The target was a DUF2958 domain-containing protein from Bacillota.

Target sequence: MKLLTKEIEEELLKYGIDGQRELVFHSKVIARYFNPYGVGTWLITGGKRLVDGDWLLFGYVSLIYNEWGYILLSELESLKLGNEIPIIERDRYLRENTTVHDECVRLGIREFEYE

Starting minibinder: EIEKLFKKLAKKILKDAKKVGVISEMKVKTMEKAIEVDPEGAVEELLSILAYALYMYPDNKEIRSLLEKYAKEFLKLKKKAEKQ

All structures and outcomes were computed rather than measured, with each effect judged by comparing predicted interfaces.

## Round 1: M26H, T30Y, A42Y

With M26H, T30Y and A42Y, the binder was predicted to bind far worse than the starting design, which remained the template. Binder T30, in helix 2, had nestled against target Y70, I71 and L72 and hydrogen-bonded to E75. Binder M26 had also touched E75, and A42 had made a backbone hydrogen bond to Y70. The variant could not be placed reliably, perhaps because the new rings crowded this patch.

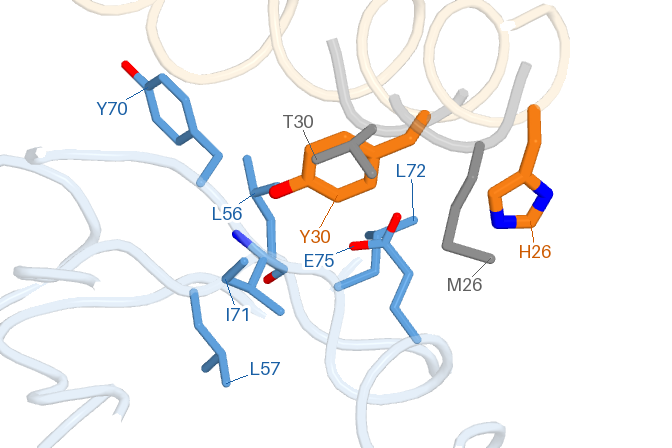
T30Y and M26H overlaid on the template's pose, with old side chains gray, new ones orange, and target residues including Y70 and E75 blue. The close-ups each come from a single predicted structure, whose polar contacts are dashed; the description keeps to bonds found in a majority of the models.

## Round 2: E45I, E82A

E45I with E82A far outperformed the template in silico and replaced it. In helix 3, binder E45 had lain against target Y70, close to the like charge of E67. Isoleucine removed that charge and settled against target F58, W68 and Y70, an aromatic patch suited to a greasy side chain. Binder K27 also traded its hydrogen bond to the Y70 backbone for a salt bridge with E67. Position 82 made no lasting contact, so E45I was the likelier cause, though it was not tested alone.

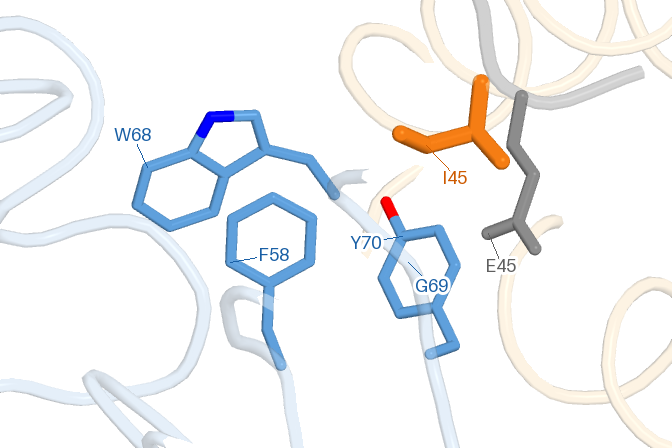
E45I beside target F58, W68, G69 and Y70.

## Round 3: T30M, V37I, Y52T

Combining T30M, V37I and Y52T was predicted to be severely damaging. In the template, T30 hydrogen-bonded to target E75, V37 leaned on target I17, K48 and L56, and Y52 both touched and hydrogen-bonded to target Y65. No convincing binding mode emerged. Methionine could not have supplied threonine's hydroxyl, but the other swaps may have shared the blame.

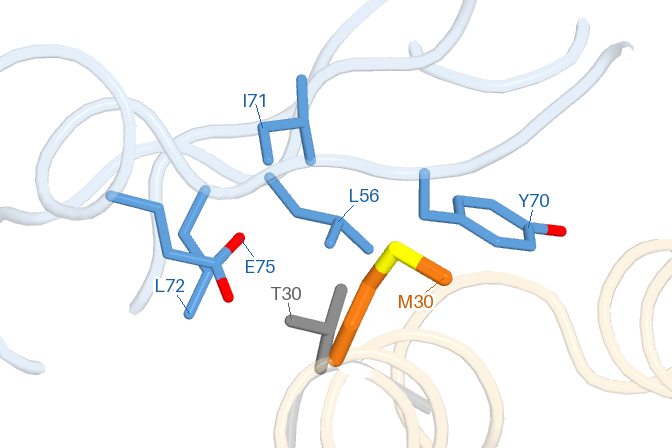
T30M superimposed on the template's pose, near target Y70, I71 and E75.

## Round 4: M26R, T30L, D38Y

The variant carrying M26R, T30L and D38Y underperformed badly in silico. Binder D38, in the loop between helices 2 and 3, had formed a salt bridge with target R21 and a hydrogen bond to Y70, despite lying near the target's acidic D18. The new placement was too uncertain to read, but losing that carboxylate, along with the hydroxyl of T30, plausibly undermined the polar anchoring.

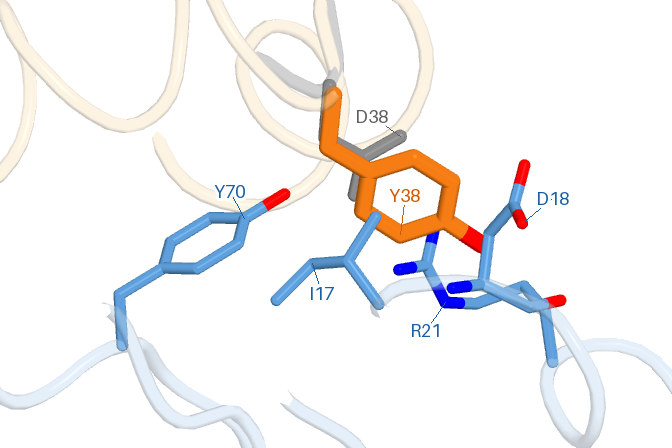
D38Y laid onto the template's pose, with target I17, D18, R21 and Y70.

## Round 5: M26F, G41A, A42N

M26F, G41A and A42N together were predicted to bind far worse. The backbones of binder G41 and A42 had hydrogen-bonded to target Y70, a close approach that larger side chains might have obstructed. Phenylalanine also seemed an unlikely partner for target E75, the neighbor of M26. Without a trustworthy complex, both ideas remained guesses.

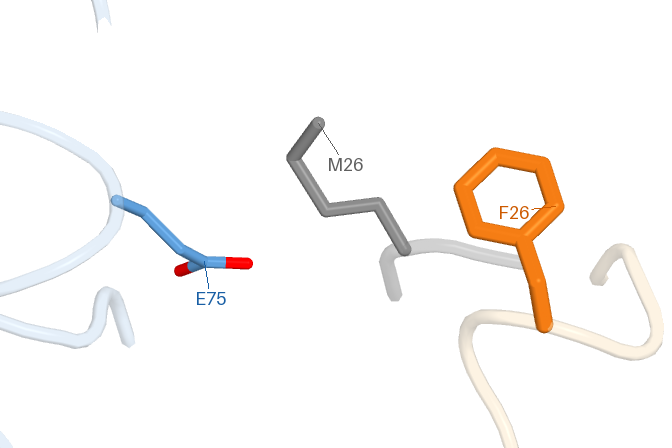
M26F overlaid on the template's pose, next to target E75.

## Round 6: D38F, E44L, I45V

Next came D38F, E44L and I45V, a set predicted to be highly damaging. The variant found no dependable orientation. Phenylalanine could not reproduce the salt bridge from binder D38 to target R21, and valine offered less reach than I45 toward target F58, W68 and Y70. Binder E44 had only grazed R21, so it probably had less to lose.

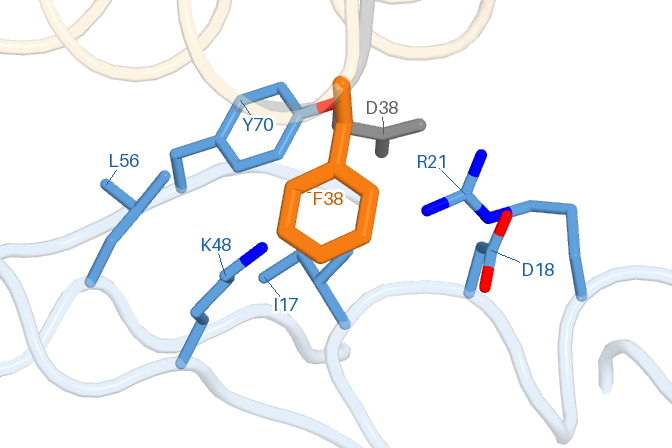
D38F set onto the template's pose, among target residues including I17, R21 and Y70.

## Round 7: T30F, M56A

Pairing T30F with M56A left the design far behind the template in silico, with no credible docking. Binder M56 had made no consistent contact, which pointed suspicion at T30F. A phenyl ring could not hydrogen-bond to target E75 and was probably too large for the space beside Y70 and I71.

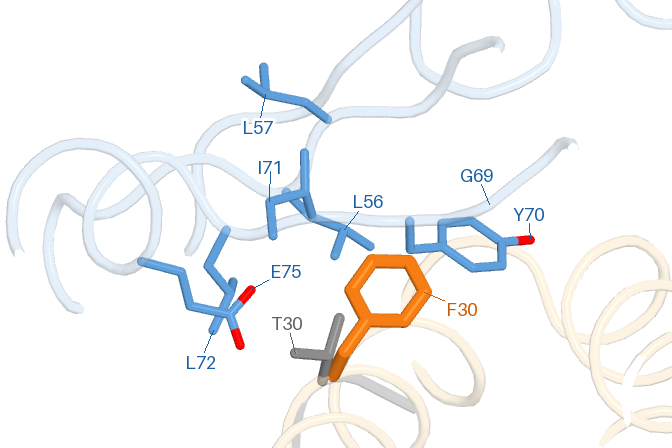
T30F superimposed on the template's pose, facing target Y70, I71, L72 and E75.

## Round 8: M26Q, E40D, S48D

The swaps M26Q, E40D and S48D were predicted to be advantageous, and all were carried forward. Binder Q26 still rested on target E75, but its amide added a hydrogen bond. Binder D40 formed a salt bridge with target R21 where E40 had had no stable partner, and D48 sat against target Y114, which serine had only brushed. Together these gains apparently outweighed the loss of contact between binder V37 and target L56.

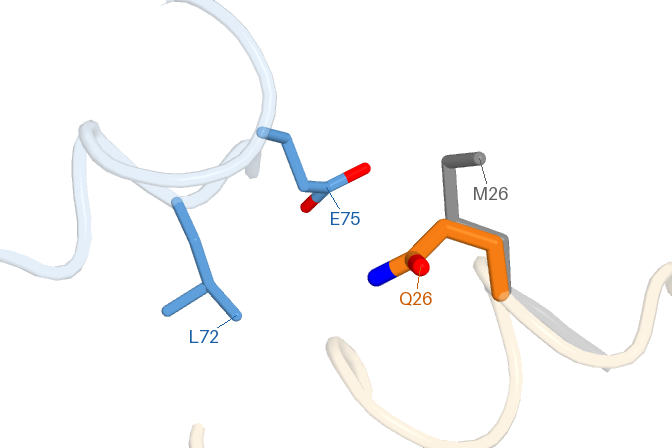
M26Q with target L72 and E75.

## Round 9: I35A, Y52F

I35A and Y52F were predicted to be tolerated, performing about like the template, which was kept. Binder position 35 stayed out of the interface, and F52 lay against target Y65 and Y114 just as the tyrosine had. This suggested that the ring mattered more than its hydroxyl.

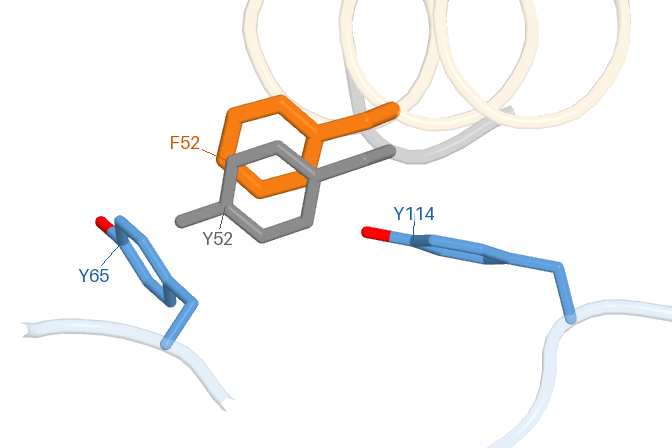
Y52F with target Y65 and Y114.

## Round 10: Q26K, E44D, I45M

Predicted binding fell sharply with Q26K, E44D and I45M. Binder K26 stayed against target E75 but lost the hydrogen bond and, despite its opposite charge, formed no salt bridge. Binder M45 kept target W68, G69 and Y70 but missed F58, hinting that isoleucine's branched shape fitted better, while D44 no longer skimmed target R21. Elsewhere, binder T30, D40 and D48 parted from target I71, R21 and Y114, respectively.

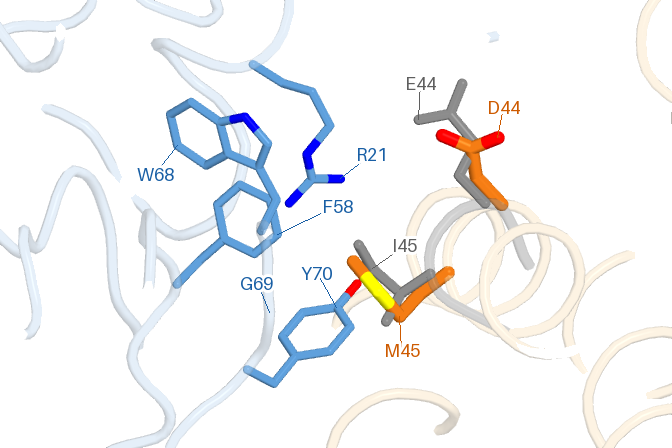
I45M and E44D with target R21, F58, W68, G69 and Y70.

## Round 11: Q26N, K27E, A51T

A design with Q26N, K27E and A51T underperformed the template in silico. The shorter N26 still hydrogen-bonded to target E75 but no longer lay along it. Reversing the charge at binder position 27 removed the salt bridge to target E67, a likely cost. Binder T51 also lacked alanine's contact with target Y114, while D48 left that ring and T30 left target I71.

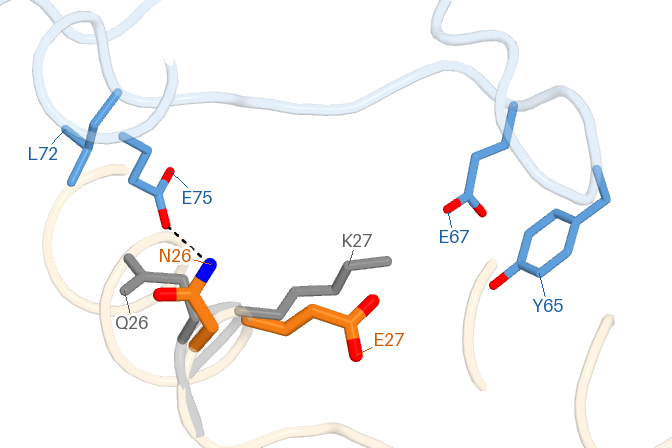
Q26N and K27E with target Y65, E67, L72 and E75.

## Round 12: T30S, I45V, D48T

T30S, I45V and D48T gave a design predicted to bind worse. Binder S30 and V45, each a methyl group smaller than before, retained only target Y70: serine gave up I71 and the E75 hydrogen bond, and valine gave up F58, W68 and G69. Both sites looked underfilled. Binder T48 held on to target Y114, but A51 and Y52 lost it, and a new contact from K33 to target L56 evidently did not compensate.

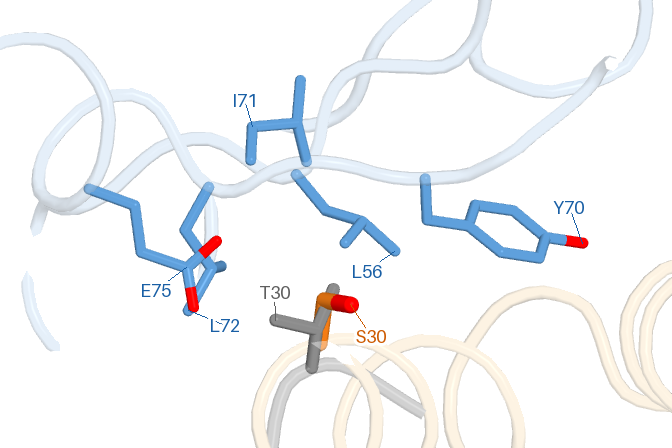
T30S near target Y70, I71 and E75.

## Round 13: D38E, D40N, D48E

Introducing D38E, D40N and D48E was predicted to be damaging. Binder E38 preserved the polar links to target R21 and Y70 but no longer lay snugly against Y70, and neutral N40 lost the salt bridge to R21. Binder E48 kept target Y114, whereas A51 lost it. Although binder V37 gained contact with target I17 and L56, side-chain length and charge near R21 seemed to matter more.

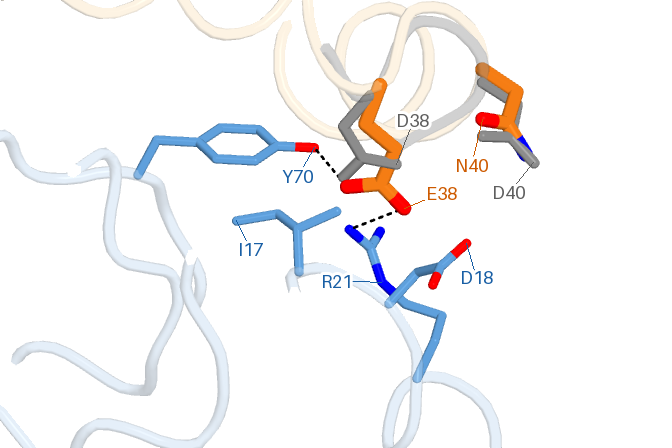
D38E and D40N with target I17, D18, R21 and Y70.

## Round 14: E1S, L5E, V20I

With E1S, L5E and V20I, the design outperformed the template in silico and took its place. These positions, at the binder's N-terminus and in helix 1, had no persistent contact with the target before or after, so the contacts did not explain the gain.

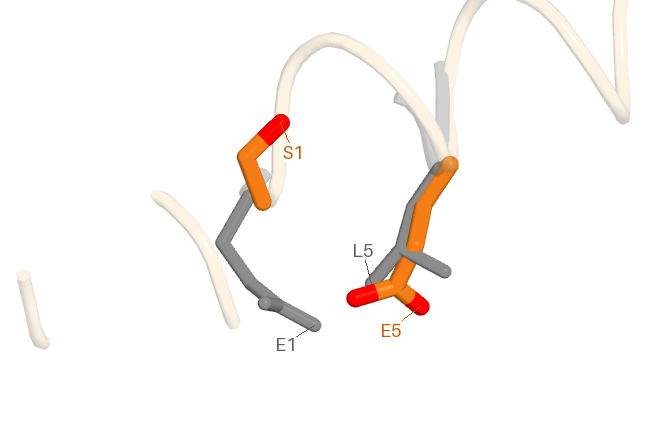
E1S and L5E, with no target residue near enough to draw.

## Round 15: M31F, G41I, I45A

M31F, G41I and I45A were predicted to weaken binding greatly. The binder shifted, with F31 merely grazing target L72 where methionine had rested on Y70. Binder I41 now pressed on Y70, and A45 touched target L56 and Y70 but not F58, W68 or G69. Helix 2 also lost packing against target L50, I71 and E75. Adding bulk at 41 while removing it at 45 may have tipped the binder out of position.

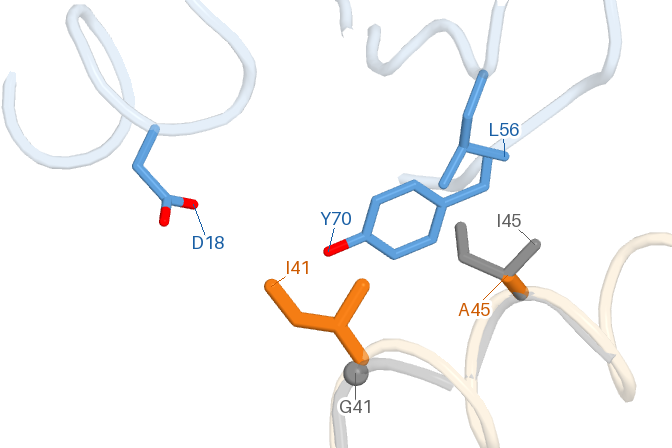
I45A and G41I with target D18, L56 and Y70, the old binder overlaid on the new pose.

## Round 16: K27H, I45F

K27H plus I45F underperformed in silico by a wide margin. Histidine did not maintain the salt bridge to target E67, and binder F45 reached only G69 and Y70, losing F58 and W68. Farther along helix 3, D48, A51 and Y52 all came away from target Y114, possibly because the larger ring kept the helix from seating.

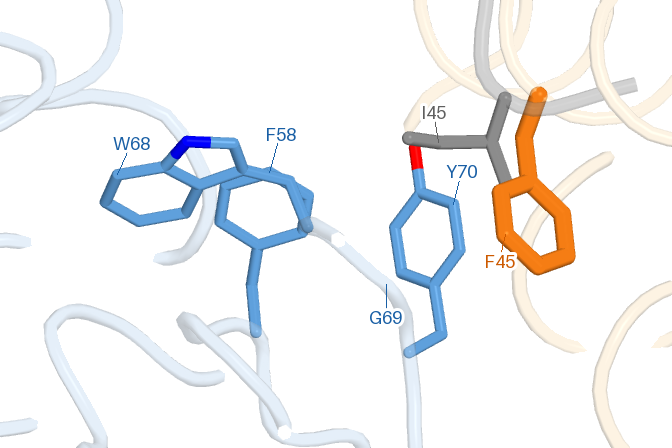
I45F beside target F58, W68, G69 and Y70.

## Round 17: A17M, Y57H, L75E

The binder swaps A17M, Y57H and L75E were predicted to be roughly neutral and were not adopted. They lay in helix 1, a loop and helix 4, respectively, and neither the old nor the new side chains engaged the target consistently.

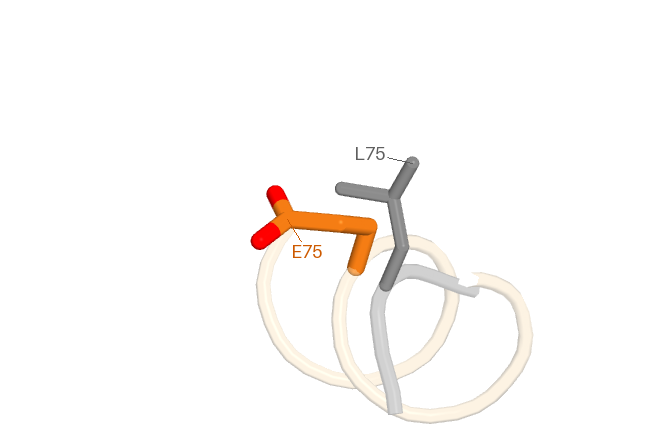
Binder L75E, with no target residue within drawing range.

## Round 18: M31Q, A34T, Y52E

The combination of M31Q, A34T and Y52E was predicted to bind far worse. Binder M31 and A34 had both contacted target Y70, and Y52 had lain against target Y65 and Y114. No reliable complex was obtained, but polar or charged replacements were probably poor partners for those aromatic surfaces.

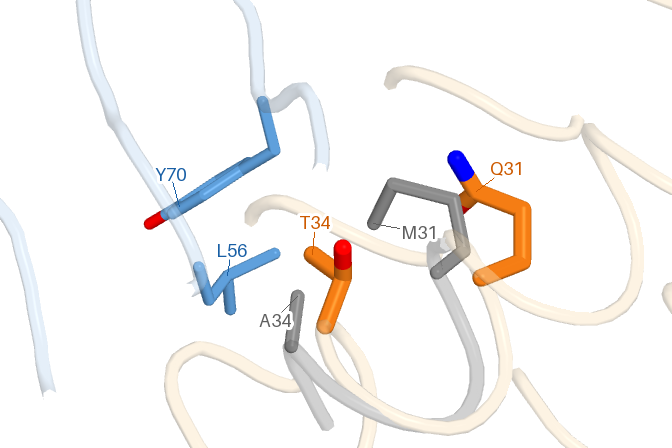
A34T and M31Q laid onto the template's pose, with target L56 and Y70.

## The resulting design and what the predictions favor

The best design was the template from round 14, which far outperformed the start in silico. It carried E45I and E82A, then M26Q, E40D and S48D, then E1S, L5E and V20I.

Final sequence: SIEKEFKKLAKKILKDAKKIGVISEQKVKTMEKAIEVDPDGAVEILLDILAYALYMYPDNKEIRSLLEKYAKEFLKLKKKAAKQ

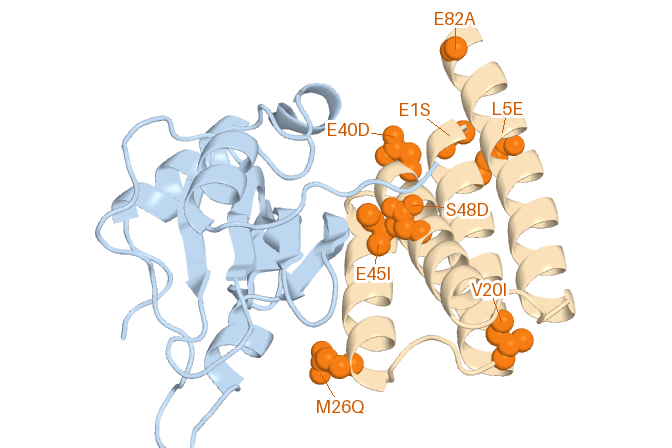
The final complex, with the target pale blue, the binder pale orange, and side chains that differ from the start as orange spheres.

Since swaps always came in groups, preferences at single positions are inferences. The predictions favor a binder whose helices 2 and 3 close around target Y70, using nonpolar M31 and A34 and small residues at 41 and 42. At binder position 45 they favor isoleucine, which spanned the target's F58, W68 and Y70 patch more fully than glutamate, alanine, valine, methionine or phenylalanine. At 30 they favor threonine, compact yet able to reach target E75.

Around that core, they favor binder Q26 against target E75, binder lysines 27 and 33 opposite target E67 and D52, and binder D38 linking target R21 and Y70. Binder D40 may help, although its salt bridge was not among the final contacts. Binder D48, A51 and an aromatic ring at 52 suit the edge formed by target Y65 and Y114.

The predictions argue against bulk at binder positions 30, 41 and 42, resizing I45, removing the charges at 27 and 38, and placing an acid at 27 or 45 near target E67.